Tuning a nanobody against a Nocardia RNA polymerase subunit

A tryptophan on a short helix is the landmark of this site, with hydrophobic strands and arginine-bearing loops nearby. The target is DNA-directed RNA polymerase subunit beta from Nocardia fluminea, possibly just one domain of it, and the binder is a nanobody.

Target sequence: MTGRITMRAGLVGAVMMPIELAHRVRTTLDVRGVAPLPIIGHPRATMWTFLVRGDIVPVGDPAEVARLWAARVVVIRDGDIALPSPAPDPLMIRTWISPAISAFRPSGSVVLECARQCLAGQPRR

Starting nanobody: QVKLQESGGGLVQPGGSLRLSCASSVPVSRFHNMGWYRQAPGKQRELVAGIDKKGSTVYADSVKGRFTISRDDAKNTVFLQMNSLTTEDTAVYYCNAILIERGDIDEYWGQGTQVTVSS

Here is the predicted structure of the unmutated complex.
Amino acid sequence: MTGRITMRAGLVGAVMMPIELAHRVRTTLDVRGVAPLPIIGHPRATMWTFLVRGDIVPVGDPAEVARLWAARVVVIRDGDIALPSPAPDPLMIRTWISPAISAFRPSGSVVLECARQCLAGQPRR
Amino acid sequence: QVKLQESGGGLVQPGGSLRLSCASSVPVSRFHNMGWYRQAPGKQRELVAGIDKKGSTVYADSVKGRFTISRDDAKNTVFLQMNSLTTEDTAVYYCNAILIERGDIDEYWGQGTQVTVSS
Repeated sequence: MTGRITMRAGLVGAVMMPIELAHRVRTTLDVRGVAPLPIIGHPRATMWTFLVRGDIVPVGDPAEVARLWAARVVVIRDGDIALPSPAPDPLMIRTWISPAISAFRPSGSVVLECARQCLAGQPRR
Repeated sequence: QVKLQESGGGLVQPGGSLRLSCASSVPVSRFHNMGWYRQAPGKQRELVAGIDKKGSTVYADSVKGRFTISRDDAKNTVFLQMNSLTTEDTAVYYCNAILIERGDIDEYWGQGTQVTVSS
């Protein structure tokens, strides 16, 4: 697709998760004063991507790996990260939920830990 | 367009085995990860097993040691070998894949295949 904007992960990473979990994480981090959060929406996949500092260490505990996988939480530590184009996107591939207006990025490990906490608090019915 | 098609479900007695297949219309090596989920009547869909692009695997505790996920890139297929089945394994099994290419993310689900473990 012509006009694609990407950045290489490394110093900046990503944490992707389903919208329902992402809302809870955003709300929790806002209350804790971790804001604004740069967030990309993926309407077709019903996912949000938090742009973060690339400080996430690999999860060593297999039970935690399984919990994140079951929740469809995806951690991007390398490769490309596609950003919303400033031009209109009639295909609705990517959009800013919360734009990146500065170089600030929340800690990736903080975002991931918040997601774990939100999952542990979810009722099982 | 990416399509996932499950097969291999059916009726089996307790202690029996089944092998599920998930055929992909595109090379399975392209997916960031693939996995099997299941949903029993009245329960939420749950992860059974997953395999990532590097071949690392994850399993739900309830199936560890009994189920094996594998990927055959030449056949564009992911398999779930299910051994020592019990009635608790009765569910619809769904194939799932996450594709991340050029920074885009897409998620795909198959239609599901019924597994029934009954005497």

Every structure and binding outcome here is a computed prediction, with no experiment behind it. Numbering runs sequentially along each chain rather than by an antibody scheme. Each step makes changes to the reference, the best binder so far, and is compared with it.

1. If H32->F and E107->D go into the binder, is the complex more or less stable? H32 in CDR1 rests on target V74, and E107 in CDR3 packs and forms a salt bridge with target R72. Predicted stability is about equal, so the reference stays. F32 still meets target V74, and the shorter D107 keeps the bridge without the packing, which may explain the tie.

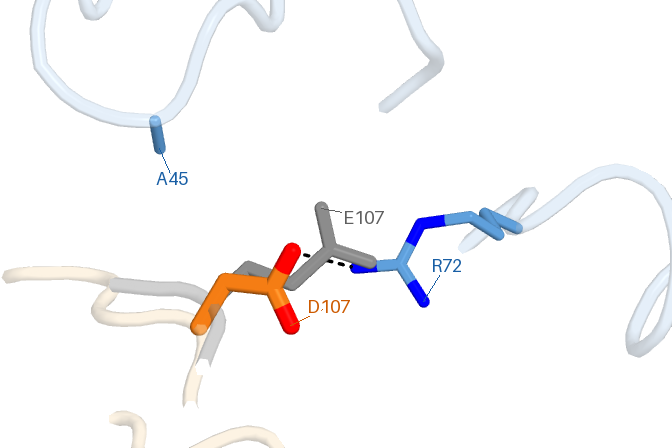
E107->D is shown near target A45 and R72, with the old side chain gray, the new one orange and target residues blue. These views use one predicted model apiece and draw its polar contacts as dashes; a bond that most other predictions lack is treated as absent in the text.

2. Are V58->M and I98->V bad news for binding? V58 in CDR2 lies against target V65, A66 and W69, while I98 in CDR3 grazes target M47 and V74. Yes, predicted binding suffers. M58 loses target V65 and V98 makes no lasting contact, suggesting that shape matters even among hydrophobic side chains.

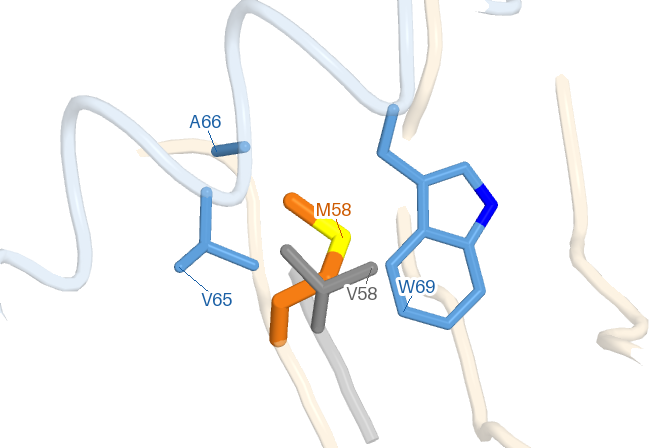
V58->M is shown with target V65, A66 and W69.

3. Do N33->Y, I98->V and D104->N enhance affinity? N33 in CDR1 leans on target W69, I98 brushes target M47 and V74, and D104 in CDR3 forms salt bridges with target R4 and R94. No, predicted affinity is greatly diminished. The binder cannot be placed reliably, so the lost charge is only a possible cause.

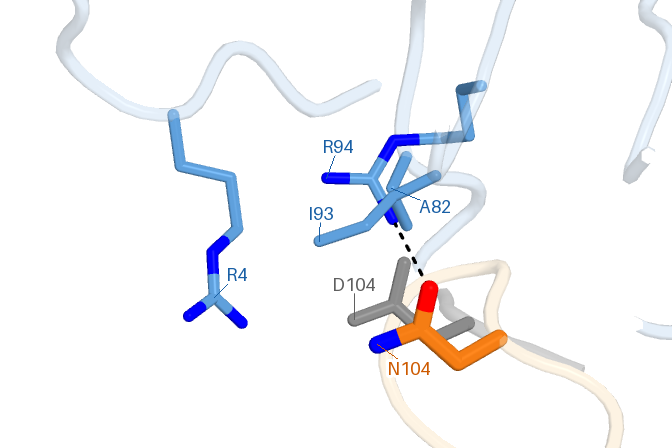
D104->N is shown with target R4, A82, I93 and R94.

4. What consequence do Y59->E and E107->R have? Y59 in CDR2 just reaches target A66, and E107 pairs with target R72. Modelled binding becomes much weaker. No dependable structure emerges, though an arginine facing target R72 would plausibly turn attraction into repulsion.

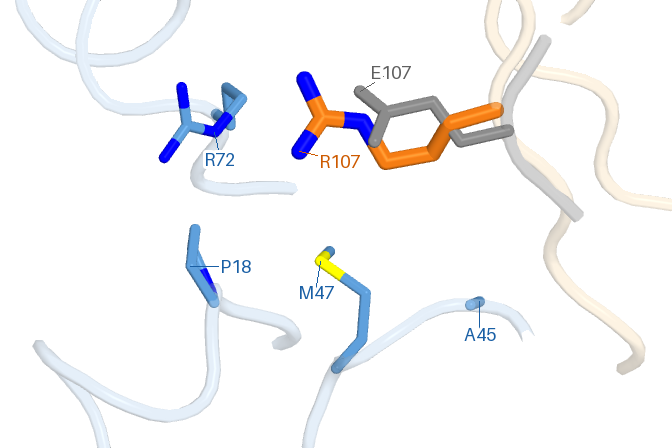
E107->R is shown with target P18, A45, M47 and R72.

5. What do D52->G and R102->P do to binding? D52 in CDR2 rests on target W69, and R102 in CDR3 packs and makes a backbone hydrogen bond with target R4, despite their like charges. They are predicted to impair it. G52 only skims target W69, while P102, which has no backbone NH, meets target D80 instead. Binder I98 gains target V74, but binder D104 loses its bridge to target R4, and the losses seem to dominate.

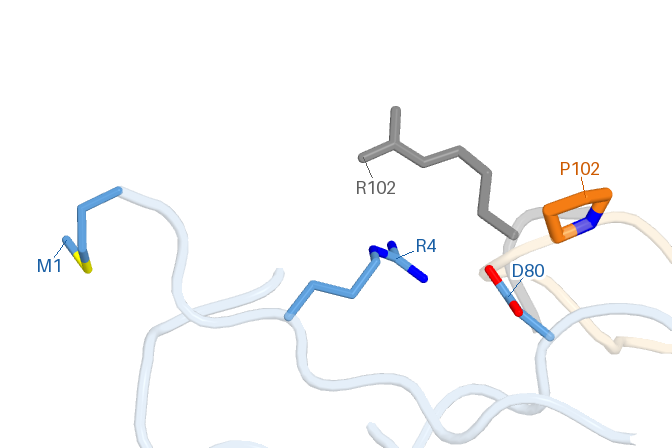
R102->P is shown with target M1, R4 and D80.

6. With G50->W, I100->T and D104->L, is the complex more or less stable? G50 in CDR2 grazes target W69, I100 in CDR3 grazes target V74 and I76, and D104 bridges target R4 and R94. It is predicted to be far less stable. With no trustworthy pose, added bulk, added polarity and lost charge all remain suspects.

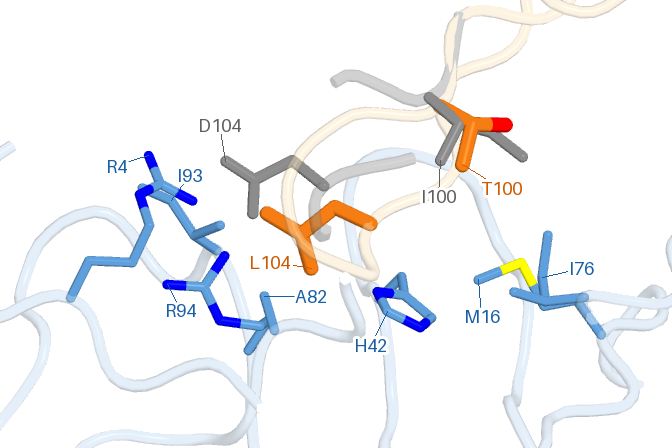
D104->L and I100->T are laid onto the earlier design's pose, near target R4, M16, I76 and R94.

7. Does a variant with N33->R and I100->V show enhanced affinity? N33 sits against target W69, and I100 lightly touches target V74 and I76. Yes, predicted affinity is enhanced, and both changes enter the reference. R33 keeps target W69 and hydrogen bonds to the backbone of target V73, while V100 settles on target I76. Binder I98 and I105 gain target V74, and binder G103 bonds backbone to backbone with target D80, suggesting a better seated CDR3.

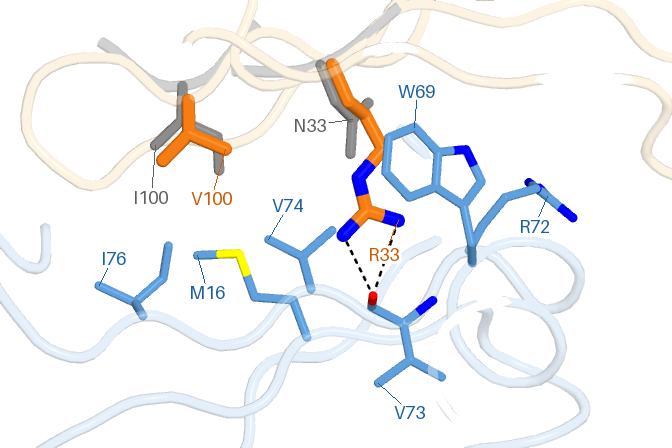
N33->R and I100->V are shown with target W69, V73, V74 and I76.

8. Do S56->K and E107->D spell trouble? S56 in CDR2 has no regular partner, and E107 packs and pairs with target R72. No, predicted binding rises, and both are carried forward. K56 reaches target V65, and D107 keeps its hold on target R72 while adding target M47. Since E107->D was part of a tie in step 1, the lysine may be what helps, but the background differs too.

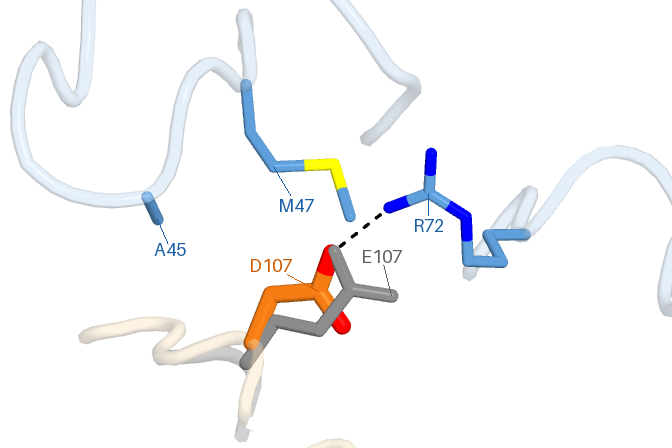
E107->D is shown with target A45, M47 and R72.

9. What follows from R102->I and I105->M in CDR3? R102 lies against target R4, and I105 covers target M16, H42, M47 and V74. Computed binding becomes much weaker. I102 keeps the backbone bond to target R4 but packs against target D80. M105 loses target V74, and binder I98 comes off target R72. Looser packing may contribute, though these shifts look small for such a drop.

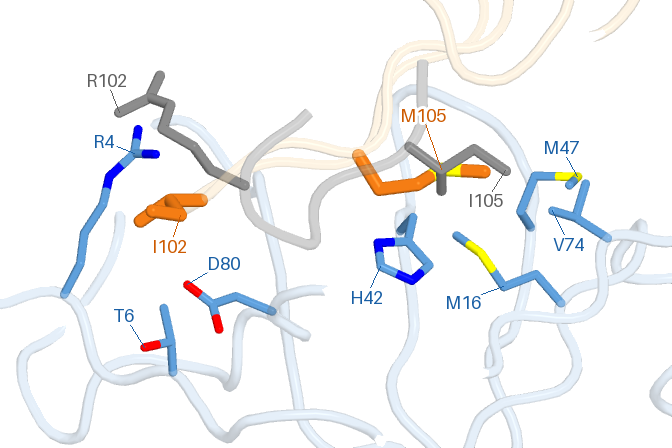
I105->M and R102->I are shown with target R4, M16, H42, V74 and D80.

10. How do G103->H and D104->N affect binding? G103 in CDR3 skims target M16, D80, I81 and A82, and D104 pairs with target R4 and R94. They severely impair it in the prediction. H103 finds no steady partner and N104 forms no salt bridge. Binder R102 trades its backbone bond from target R4 to A82, so the loop probably rearranges as well as losing charge.

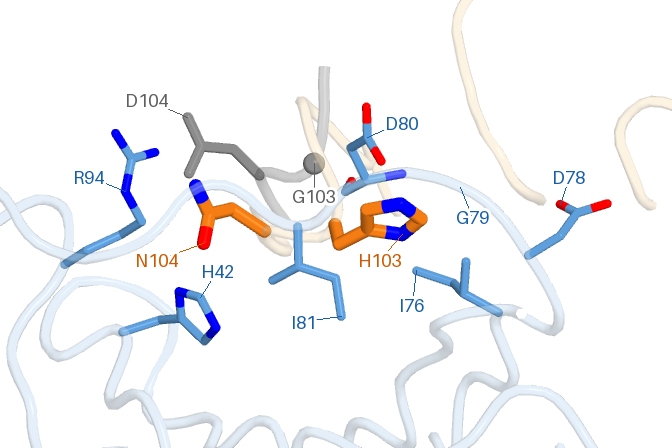
G103->H and D104->N are shown with target H42, D80, I81 and R94.

11. If R33->N and R102->G go in, does stability rise or fall? R33 touches target W69 and bonds to target V73, while R102 lies along target R4. Predicted stability falls. N33 retains target W69 but loses the hydrogen bond, and G102 keeps only the backbone bond to target R4. Either loss could matter, and the first fits step 7.

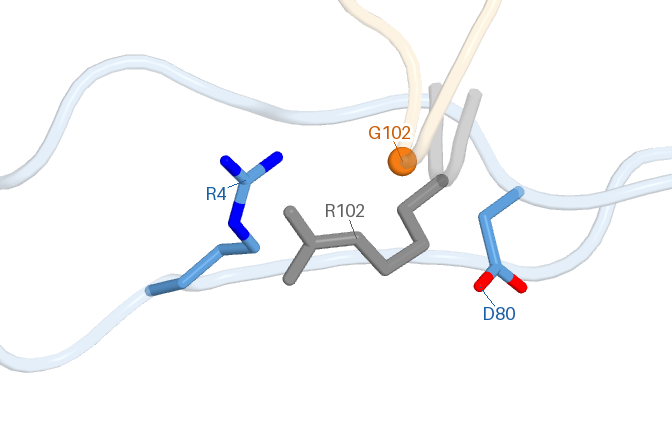
R102->G is shown with target R4 and D80.

12. Are R33->Y and D107->S bad news? R33 engages target W69 and V73, and D107 engages target M47 and R72. Yes, modelled binding suffers badly. Y33 meets target W69 without the backbone bond, S107 offers target R72 only a hydrogen bond, and binder I98 leaves target V74. Neutral hydroxyls seem poor substitutes for this pair of charged groups.

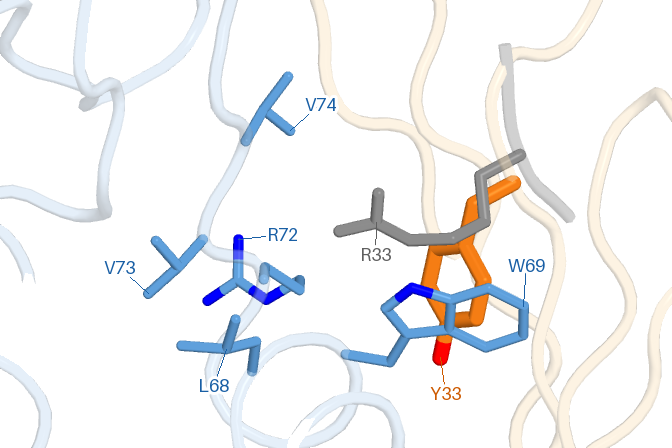
R33->Y is shown with target W69, R72, V73 and V74.

13. Do D104->E and I105->M raise affinity over the reference? D104 bridges target R4 and R94, and I105 rests on target M16, H42, M47 and V74. No, expected affinity is sharply diminished. E104 preserves the bridges, but M105 gives up target H42 and V74, and binder I98 and W109 lose target R72. Keeping the charge is apparently not enough when the fit changes.

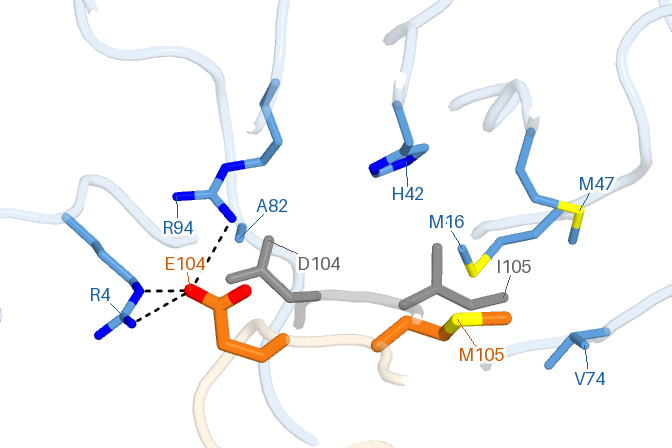
I105->M and D104->E are shown with target R4, M16, H42, M47 and R94.

14. What consequence do D52->F and K56->I have in CDR2? D52 contacts target W69, and K56 contacts target V65. Predicted binding becomes far weaker. F52 covers target V65 and W69, while I56 falls out of contact. Hydrogen bonds around target W69 rearrange and binder I98 loses target R72 and V74, hinting that the added ring displaces its neighbours.

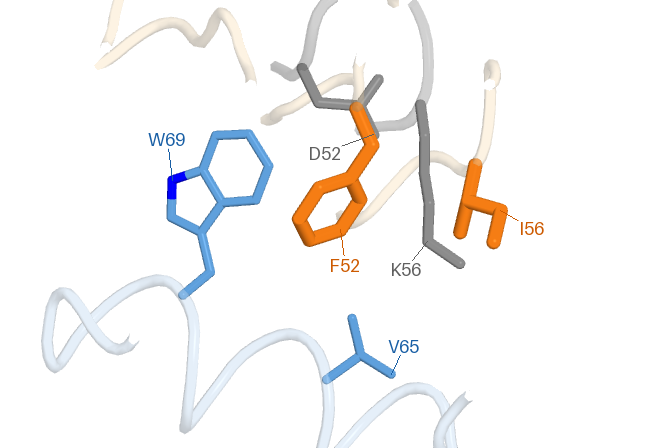
D52->F and K56->I are shown with target V65 and W69.

15. What do R33->K and I51->P do to binding? R33 holds target W69 and the V73 backbone, and I51 in CDR2 scarcely reaches target W69. They are predicted to impair it greatly. K33 lies on target W69 and V74 without the hydrogen bond. P51 remains marginal, but proline could also distort the nanobody's own strand.

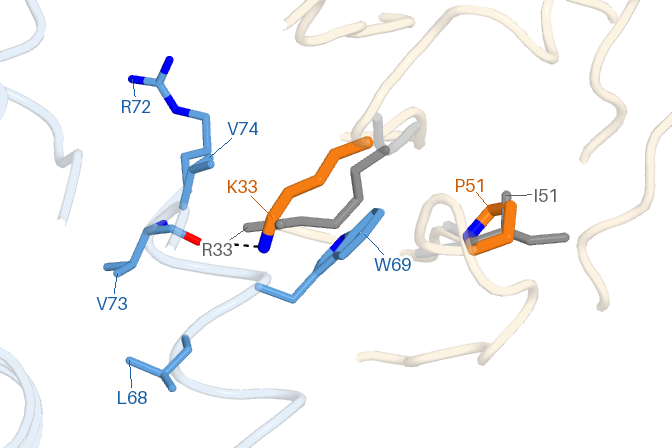
R33->K and I51->P are shown with target W69, V73 and V74.

16. Is the complex more or less stable with I98->T and R102->V? I98 presses on target R72 and V74, and R102 packs and bonds with target R4. The modelled complex is much less stable. T98 loses its contacts, V102 keeps only the packing, and binder D104 no longer bridges to target R4. Both ends of this stretch probably loosen.

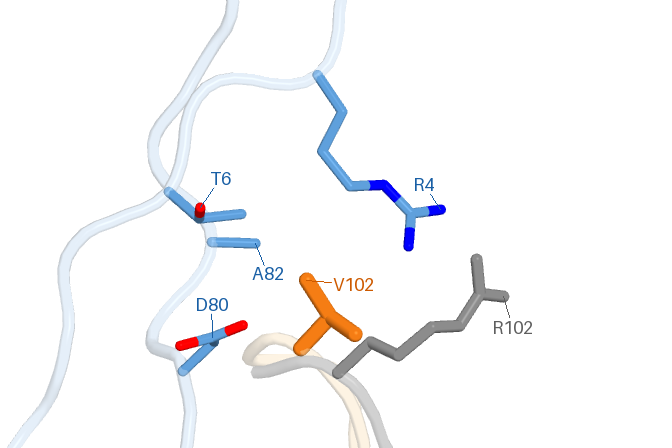
R102->V is shown with target R4, T6, D80 and A82.

17. Do I98->R and D107->F hurt binding? I98 sits on target R72 and V74, while D107 touches target M47 and pairs with R72. Yes, predicted binding suffers heavily. The pose is too uncertain to read, but adding a positive charge while removing an acid beside target R72 is a likely liability.

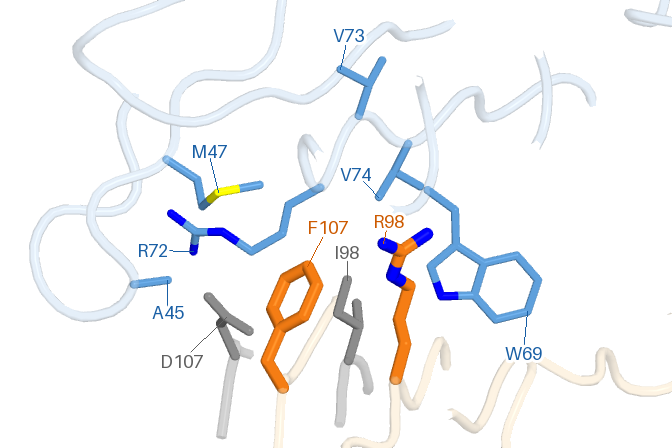
D107->F and I98->R are shown with target M47, W69, R72 and V74.

18. Do Y59->W, N96->D and I105->D enhance affinity? Y59 grazes target A66, N96 in CDR3 grazes target R72, and I105 covers target M16, H42, M47 and V74. Yes, predicted affinity is enhanced, and this becomes the reference. W59 stays peripheral, D96 forms a salt bridge with target R72, and D105 only brushes target R44, A45, I93 and R94. The pose shifts: binder H32 gains target I76 and the V75 backbone, while binder D52 leaves target W69 and binder R102 loses its bond to target R4. The new bridge and seating may outweigh the lost contacts, though no change is tested alone.

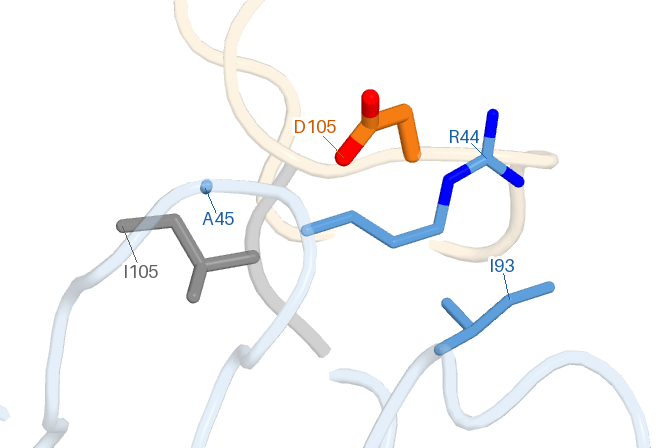
I105->D is shown near target R44, A45 and I93, with the old binder laid onto the new pose.

The best design is that of step 18, carrying N33->R, S56->K, Y59->W, N96->D, I100->V, I105->D and E107->D. It is predicted to bind far better than the start, and its interface is modelled with confidence.

Final nanobody: QVKLQESGGGLVQPGGSLRLSCASSVPVSRFHRMGWYRQAPGKQRELVAGIDKKGKTVWADSVKGRFTISRDDAKNTVFLQMNSLTTEDTAVYYCDAILVERGDDDDYWGQGTQVTVSS

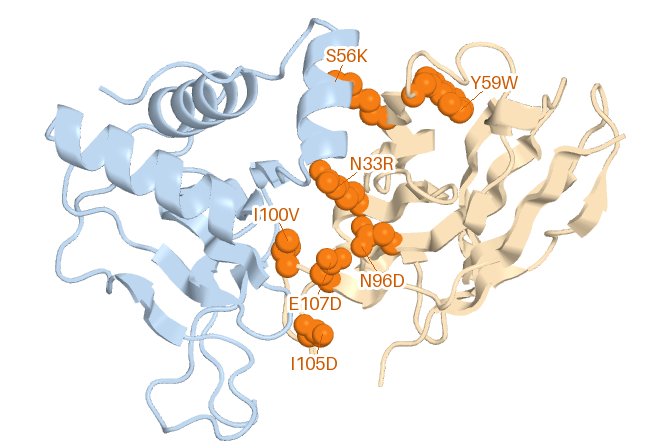
The final complex shows the target in pale blue and the binder in pale orange, with side chains that differ from the start as orange spheres.

What does this target want? The predictions favor acids around target R72, supplied by binder D96 and D107, with framework Y37 and W109 packed alongside. They favor hydrophobic L47 and V58 against the helix bearing target W69, and an arginine at binder position 33 that lies on that ring and reaches the backbone of target V73. Binder H32, I98 and V100 cover target V74 and I76, adding hydrogen bonds to the target's backbone.

In CDR3, the favored designs all retain R102, G103 and D104, although in the final pose it is binder D106 that pairs with target R94. Binder position 105 need not be hydrophobic if the pose can shift. Because changes always come in groups, the cautions are inferences: the predictions disfavor losing the acid at binder position 107, replacing R33 or I98, adding bulky rings at 50 or 52, and putting proline at 51 or 102.